# Side-chain replacements in a minibinder against RNA polymerase subunit sigma-70

The target is RNA polymerase subunit sigma-70 from Eubacteriales.

Target sequence: MIDTIEKIKQGDLKAFEILFNEYKDKAFKTAYLITHNKDISEDIVQETFTACYLNIKKLKHPEYFKTWFYKILTRNAWKYSAKLKQEVAIDNIYDKVEEINFKNTQHNIEYFDNPTLNEEIKKLNINLQTTLILYYYNELTVKEIAKVMQCFEGTVKSRLHTARNKLKNALAENNFFMEGL

Starting binder: SKLIELIEEVLNSDDPKQAKTGLVKLIVYLIYYGGDKEIMEELFKFLQENSNSPDFKEKAKKLLKKIKKDFIKR

This is the structural model for those sequences.
Amino acid sequence: MIDTIEKIKQGDLKAFEILFNEYKDKAFKTAYLITHNKDISEDIVQETFTACYLNIKKLKHPEYFKTWFYKILTRNAWKYSAKLKQEVAIDNIYDKVEEINFKNTQHNIEYFDNPTLNEEIKKLNINLQTTLILYYYNELTVKEIAKVMQCFEGTVKSRLHTARNKLKNALAENNFFMEGL
Amino acid sequence: SKLIELIEEVLNSDDPKQAKTGLVKLIVYLIYYGGDKEIMEELFKFLQENSNSPDFKEKAKKLLKKIKKDFIKR
């Protein structure tokens, strides 16, 4: 991947397509797990890759691309998540989200296919939710998540502990999810 | 269509930075949705050759007017 990043800095189209294909599906699902909206998630992904291409020359150390990328992605997802909450107060956006969620479940990884788990994650505050997604879905280390979310590693560990406990308590009535915690 | 909207964003841009941003948005859209490969290659070639050109905006508008025209003829 380091060679690919350096080629993108030089304007190489094939290198950018390689990067895009490496990250696009996980980027979409990460955005979707945060916003629960297909169209918004597509906008987040497009905005993230546009920002990556325009700013990739500012990334001096290509080995940090992953944390740099997820930092941009989560900031965009949080921006749209805040807008989405305001639009729910104005429009009945729940009807649209439910319809989109139904159509999307067939693309999802089985960890996050279950509507019950997704609903419980959705109830967590945005910091707990994002930490849990980055750790379990995106498989980032505590150190990487700390860089992405601009906090101490101790804060990440605390958020994981709190999120897991809240999910355990919420899922005690459902045997399926006890295996993954 | 979304493709036409992104083309219009570049055509209506006020400065080279807006034109470049819109052109990159268009490329990302085409890659994401599996768009026309000839259009993608033409846009990338244009970016590679003209990114630092003082007349980037005007050249980008000329290119996208041509692409829009060809798309409408289909």

All structures here are computer models, and every effect on binding is predicted from them rather than measured.

## Val24Ala

Replacing binder Val24 with alanine reduces predicted binding. Valine, in helix 2, lies against target Thr50, Tyr53 and Leu54, whereas alanine no longer reaches Thr50. Binder Tyr32 and Tyr33 also lose contact with target Glu42. A lone methyl group probably underfills this site, and the starting design remains the template.

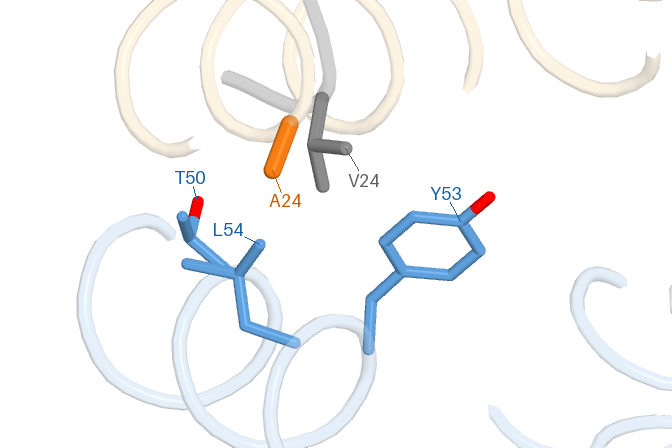
Val24Ala beside target Thr50, Tyr53 and Leu54, with the old side chain in gray, the new one in orange and target residues in blue. Each close-up shows one of several predicted models, with close polar atoms joined by dashes; the discussion ignores those that don't recur across predictions.

## Tyr32Asn/Glu41Asp

Computed binding goes down with Tyr32Asn/Glu41Asp. The tyrosine in helix 2 spans target Phe20, Glu42 and Val45, but asparagine retains only Phe20. Residue 41, in helix 3, grazes target Leu13 in either form. Loss of the ring is the likelier cause, although the replacements are not tested separately.

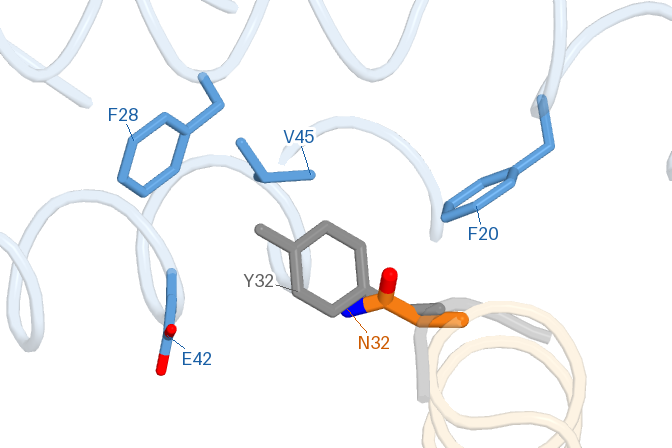
Tyr32Asn with target Phe20, Phe28, Glu42 and Val45.

## Val28Ile/Leu47Pro

The Val28Ile/Leu47Pro variant is predicted to impair binding severely. In the template, Val28 nestles among target Phe16, Gln46 and Phe49, while Leu47 meets target Tyr53. The variant cannot be placed reliably on the target, so its contacts are unknown. Proline may disrupt helix 3, and isoleucine may crowd a snug site.

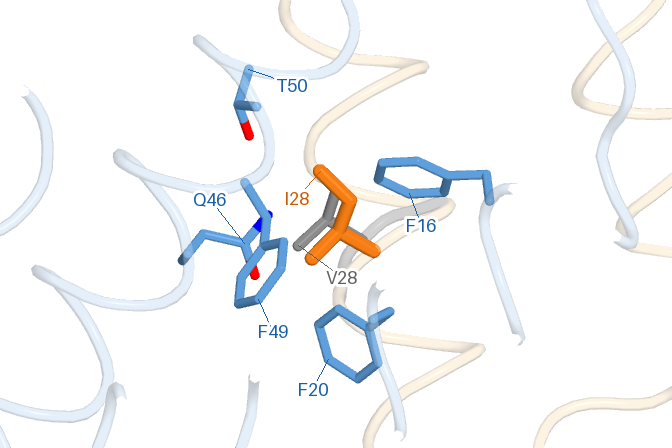
Val28Ile with target Phe16, Phe20, Gln46, Phe49 and Thr50.

## Ile31Phe/Tyr33Lys

Predicted binding is improved by Ile31Phe/Tyr33Lys, both in helix 2. Phenylalanine keeps isoleucine's partners, target Phe16, Glu17 and Phe20, and offers this aromatic patch a broader face. Lysine turns tyrosine's hydrogen bond with target Glu42 into a salt bridge. Nearby, binder Ile27 gains contact with target Leu13. Either replacement could contribute, and the pair becomes the new template.

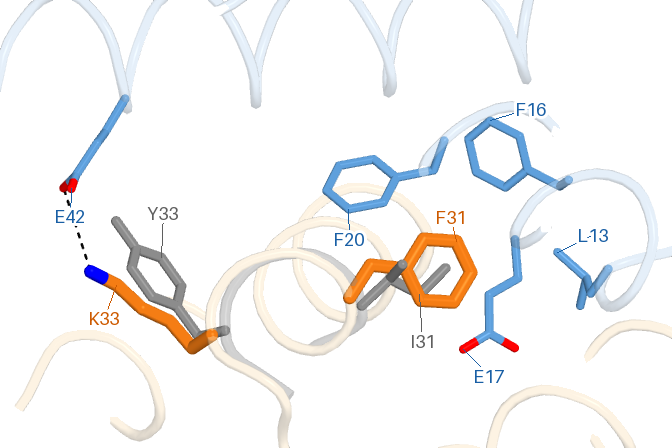
Ile31Phe/Tyr33Lys with target Leu13, Phe16, Glu17, Phe20 and Glu42.

## Thr21Gln/Tyr29Ser

With Thr21Gln/Tyr29Ser, computed binding falls sharply. Both sites lie in helix 2. Residue 21 still rests against target Leu54, and residue 29 still only brushes target Gln46. Binder Ile27 loses target Leu13, but these small contact changes do not explain so large a drop.

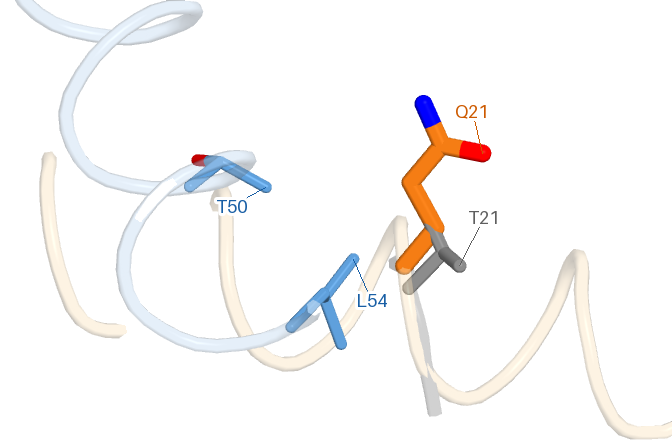
Thr21Gln with target Thr50 and Leu54.

## Lys20Trp/Leu47Trp

Introducing Lys20Trp/Leu47Trp lowers predicted binding. Trp20 adds target Tyr53 to the Leu54 contact that lysine makes. Trp47 keeps leucine's contact with target Leu13, lies against Tyr53, and hydrogen-bonds to both Tyr53 and the Gly11 backbone. The added contacts do not account for the decline, though two bulky rings may be hard to accommodate without strain.

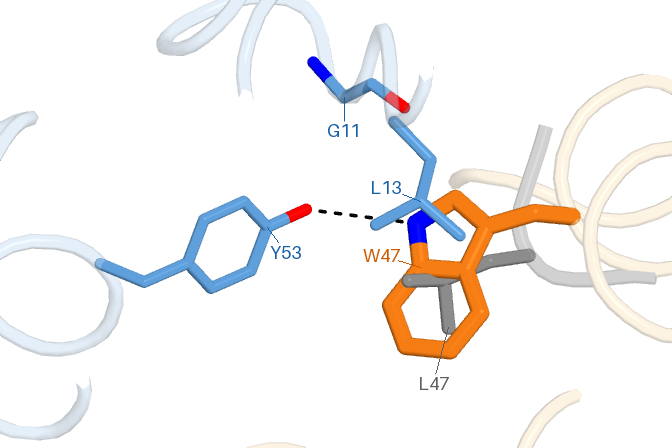
Leu47Trp with target Gly11, Leu13 and Tyr53, the old binder laid onto the new pose.

## Phe31Tyr

The single replacement Phe31Tyr greatly reduces predicted binding. The ring still meets target Phe16, Glu17 and Phe20, but the surrounding contacts rearrange: binder Ile27 and Leu47 lose target Leu13, and binder Phe44 trades target Lys14 for Phe16. Since only a hydroxyl is added, the site appears to lack room or a suitable partner for that polar group.

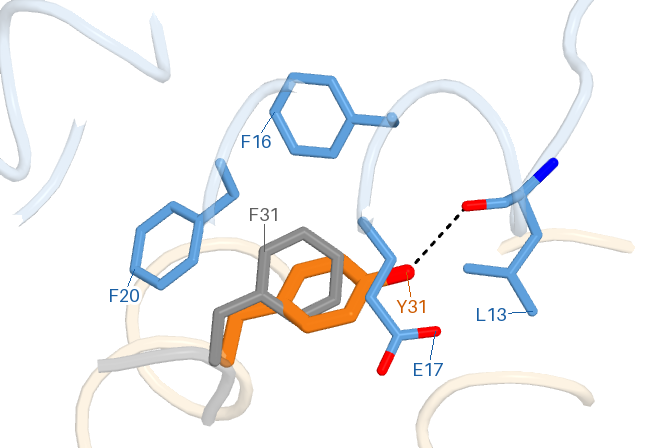
Phe31Tyr with target Leu13, Phe16, Glu17 and Phe20.

## Phe31Trp/Leu47Thr

Phe31Trp/Leu47Thr is predicted to impair binding strongly. Tryptophan keeps target Phe16, Glu17 and Phe20, and threonine keeps target Leu13, though binder Ile27 loses it. The larger ring may fit poorly, or the short, β-branched threonine may weaken helix 3 and its packing. The contacts do not distinguish these possibilities.

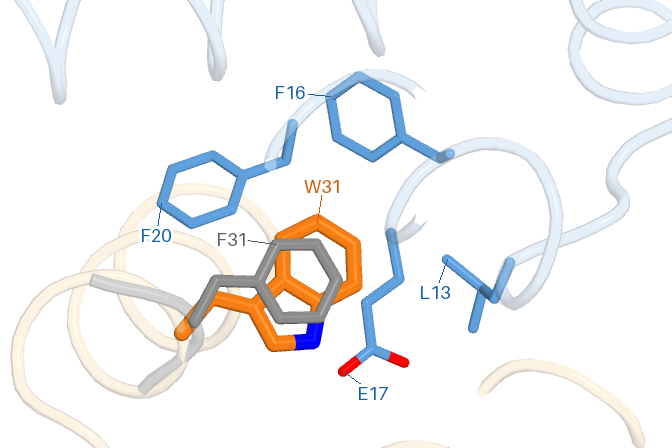
Phe31Trp with target Leu13, Phe16, Glu17 and Phe20.

## Gln48Phe

Computed binding declines with Gln48Phe. Glutamine, in helix 3, skims target Gly11, Asp12 and Leu13. Phenylalanine settles against Gly11, while binder Ile27 loses target Leu13. This loop edge, with its backbone groups and aspartate, probably offers a hydrophobic ring little to bury against.

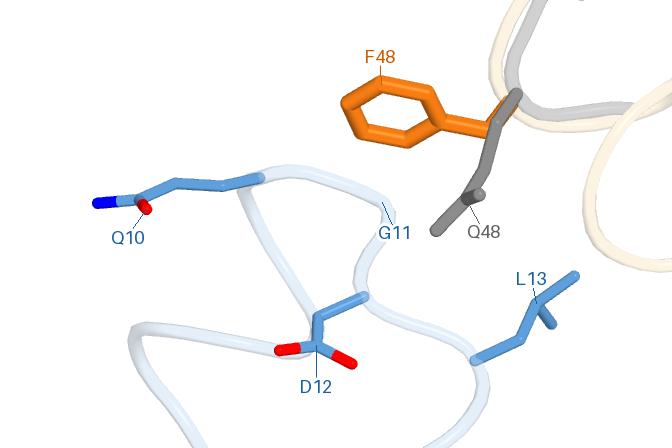
Gln48Phe with target Gln10, Gly11, Asp12 and Leu13.

## Lys33Gln

Predicted binding is reduced by Lys33Gln. Lysine forms a salt bridge with target Glu42, whereas neutral glutamine makes no persistent contact with the target. This suggests that the lysine is useful in this template, although it leaves open how much of the earlier gain comes from Phe31.

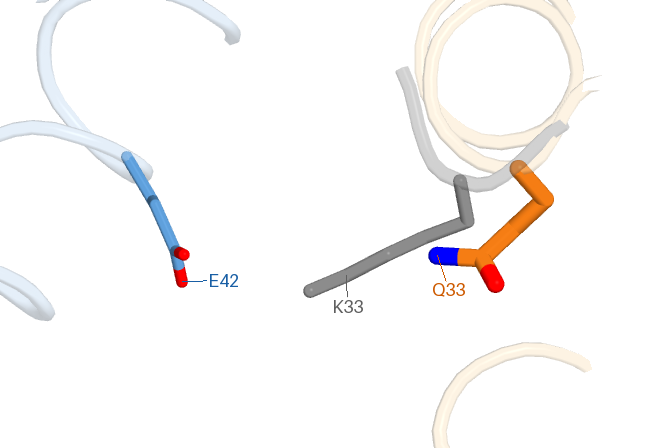
Lys33Gln with target Glu42.

## Phe44Met

Computed binding goes up with Phe44Met. Methionine, in helix 3, touches target Leu13 and Lys14 just as phenylalanine does. Binder Gln48 now closes on target Leu13, while binder Ile27 releases it, so the Ile27 contact seems dispensable. A flexible hydrophobic chain may conform to this surface better than a rigid ring. This variant becomes the template.

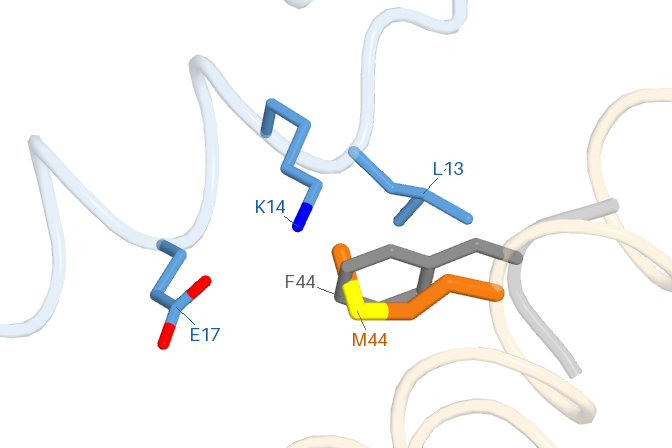
Phe44Met with target Leu13, Lys14 and Glu17.

## Phe31His/Leu47Gly

Combining Phe31His and Leu47Gly brings a large fall in predicted binding. The smaller, more polar histidine keeps target Glu17 and Phe20 but loses Phe16. Glycine gives up leucine's contacts with target Leu13 and Tyr53 and may loosen helix 3. The salt bridge between binder Glu41 and target Lys14 also disappears. Both replacements remove hydrophobic surface, and either could be responsible.

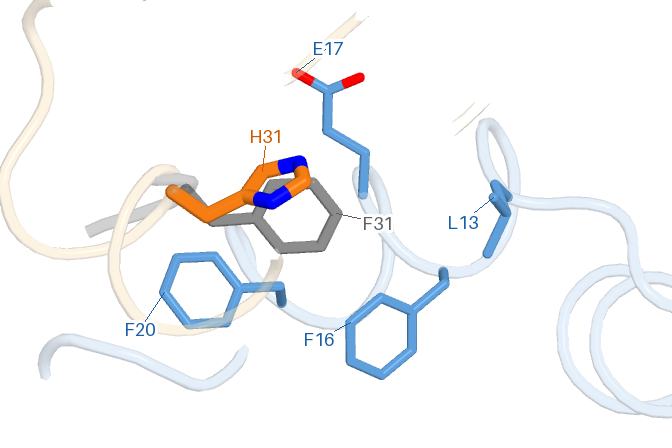
Phe31His with target Leu13, Phe16, Glu17 and Phe20.

## Tyr32Phe/Glu41Asp

Predicted binding is essentially unchanged by Tyr32Phe/Glu41Asp. Phenylalanine loses tyrosine's hydrogen bond to target Glu42 but keeps Phe20 and gains Val45 and Gln46. Aspartate preserves the salt bridge to target Lys14. Compared with Tyr32Asn/Glu41Asp, made on an earlier template, this suggests that the ring at 32 matters more than its hydroxyl. The template stays as it is.

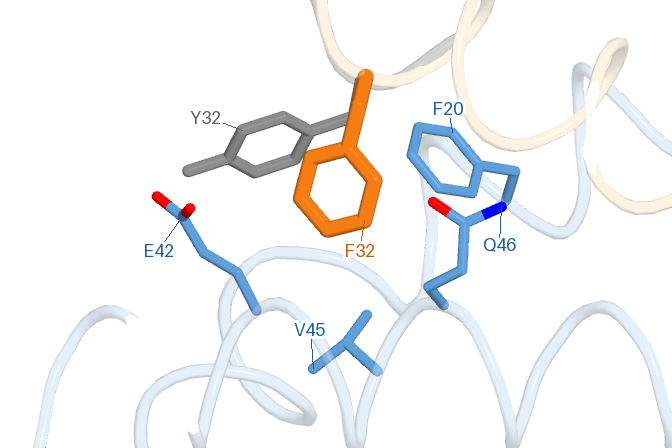
Tyr32Phe with target Phe20, Glu42, Val45 and Gln46.

## Met40Lys/Gln48Glu

The Met40Lys/Gln48Glu variant is predicted to improve binding. Both sites are in helix 3. Where methionine hardly reaches target Glu17, lysine forms a salt bridge with it. Glutamate keeps glutamine's contact with target Leu13 and adds a hydrogen bond to its backbone, though it sits near the like charge of target Asp12. The new polar interactions together seem to outweigh that repulsion, and both replacements enter the template.

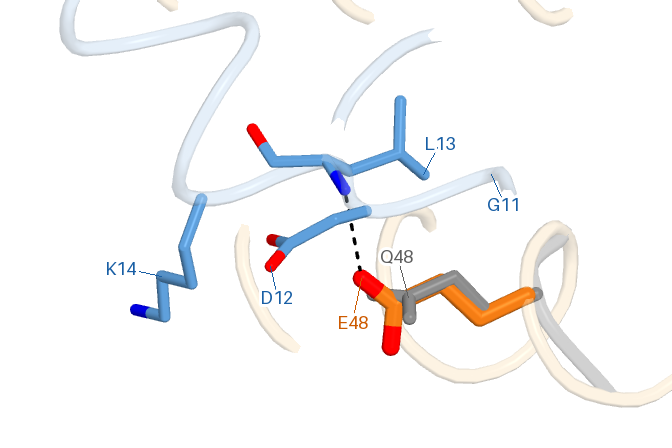
Gln48Glu with target Gly11, Asp12, Leu13 and Lys14.

## Val24Tyr/Lys33Arg

Computed binding drops steeply with Val24Tyr/Lys33Arg. Valine touches target Thr50 and Tyr53, whereas tyrosine shifts to Tyr53 and Leu54. Binder Lys20 loses target Leu54, and binder Leu47 loses target Tyr53. Lys33 only grazes target Glu42 in this template, and arginine makes no lasting contact. Crowding by the tyrosine is a plausible cause, but arginine's share is unresolved.

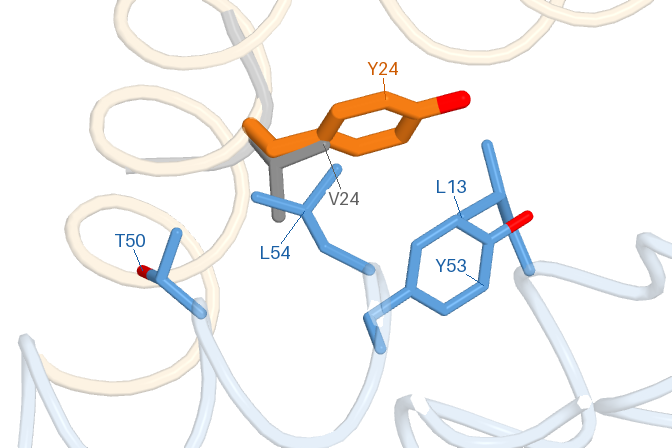
Val24Tyr with target Leu13, Thr50, Tyr53 and Leu54.

## The resulting design

The best design carries Ile31Phe/Tyr33Lys/Met40Lys/Phe44Met/Gln48Glu. Its predicted binding is greatly improved over the start, and its interface is modelled with confidence.

Final binder: SKLIELIEEVLNSDDPKQAKTGLVKLIVYLFYKGGDKEIKEELMKFLEENSNSPDFKEKAKKLLKKIKKDFIKR

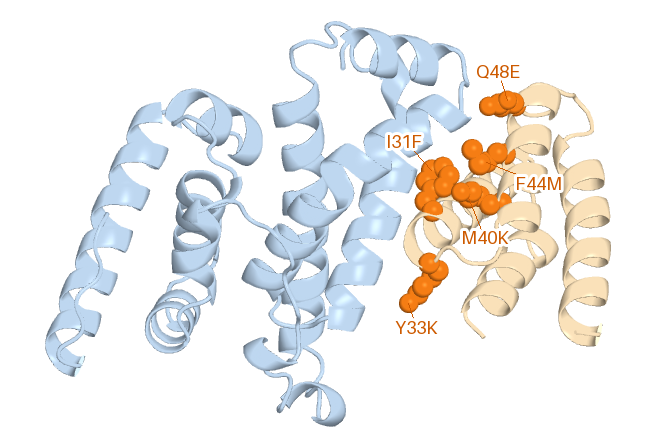
The final complex, with the target in pale blue, the binder in pale orange and side chains that differ from the start as orange spheres.

## What the target wants from a binder

The predictions favor a closely fitted hydrophobic center on binder helix 2. Valine suits position 24, against target Thr50 and Tyr53, and Val28 sits among target Phe16, Phe20, Gln46 and Phe49. Phenylalanine is favored at 31, facing target Phe16, Glu17 and Phe20, and either tyrosine or phenylalanine serves at 32. Binder Lys20 and Thr21 cover target Leu54, while binder Lys25 meets target Thr50 and Gln46. On helix 3, flexible or aliphatic side chains are preferred, with Met44 against target Leu13 and Lys14, and Leu47 against target Leu13 and Tyr53.

Around this center, the models favor complementary polar groups: binder Lys40 opposite target Glu17, an acidic residue at 41 opposite target Lys14, and binder Glu48 at the backbone of target Leu13. Lysine is preferred to glutamine at 33, although its salt bridge to target Glu42 fades in the final model.

The clearest replacements to avoid are alanine at 24, tyrosine at 31, glutamine at 33 and phenylalanine at 48. Paired replacements also caution against a large ring at 24, tryptophan or histidine at 31, loss of the ring at 32, Thr21Gln/Tyr29Ser, and exchanging Leu47 for proline, glycine, threonine or tryptophan. On this surface, predicted binding appears to depend more on fit than on added bulk.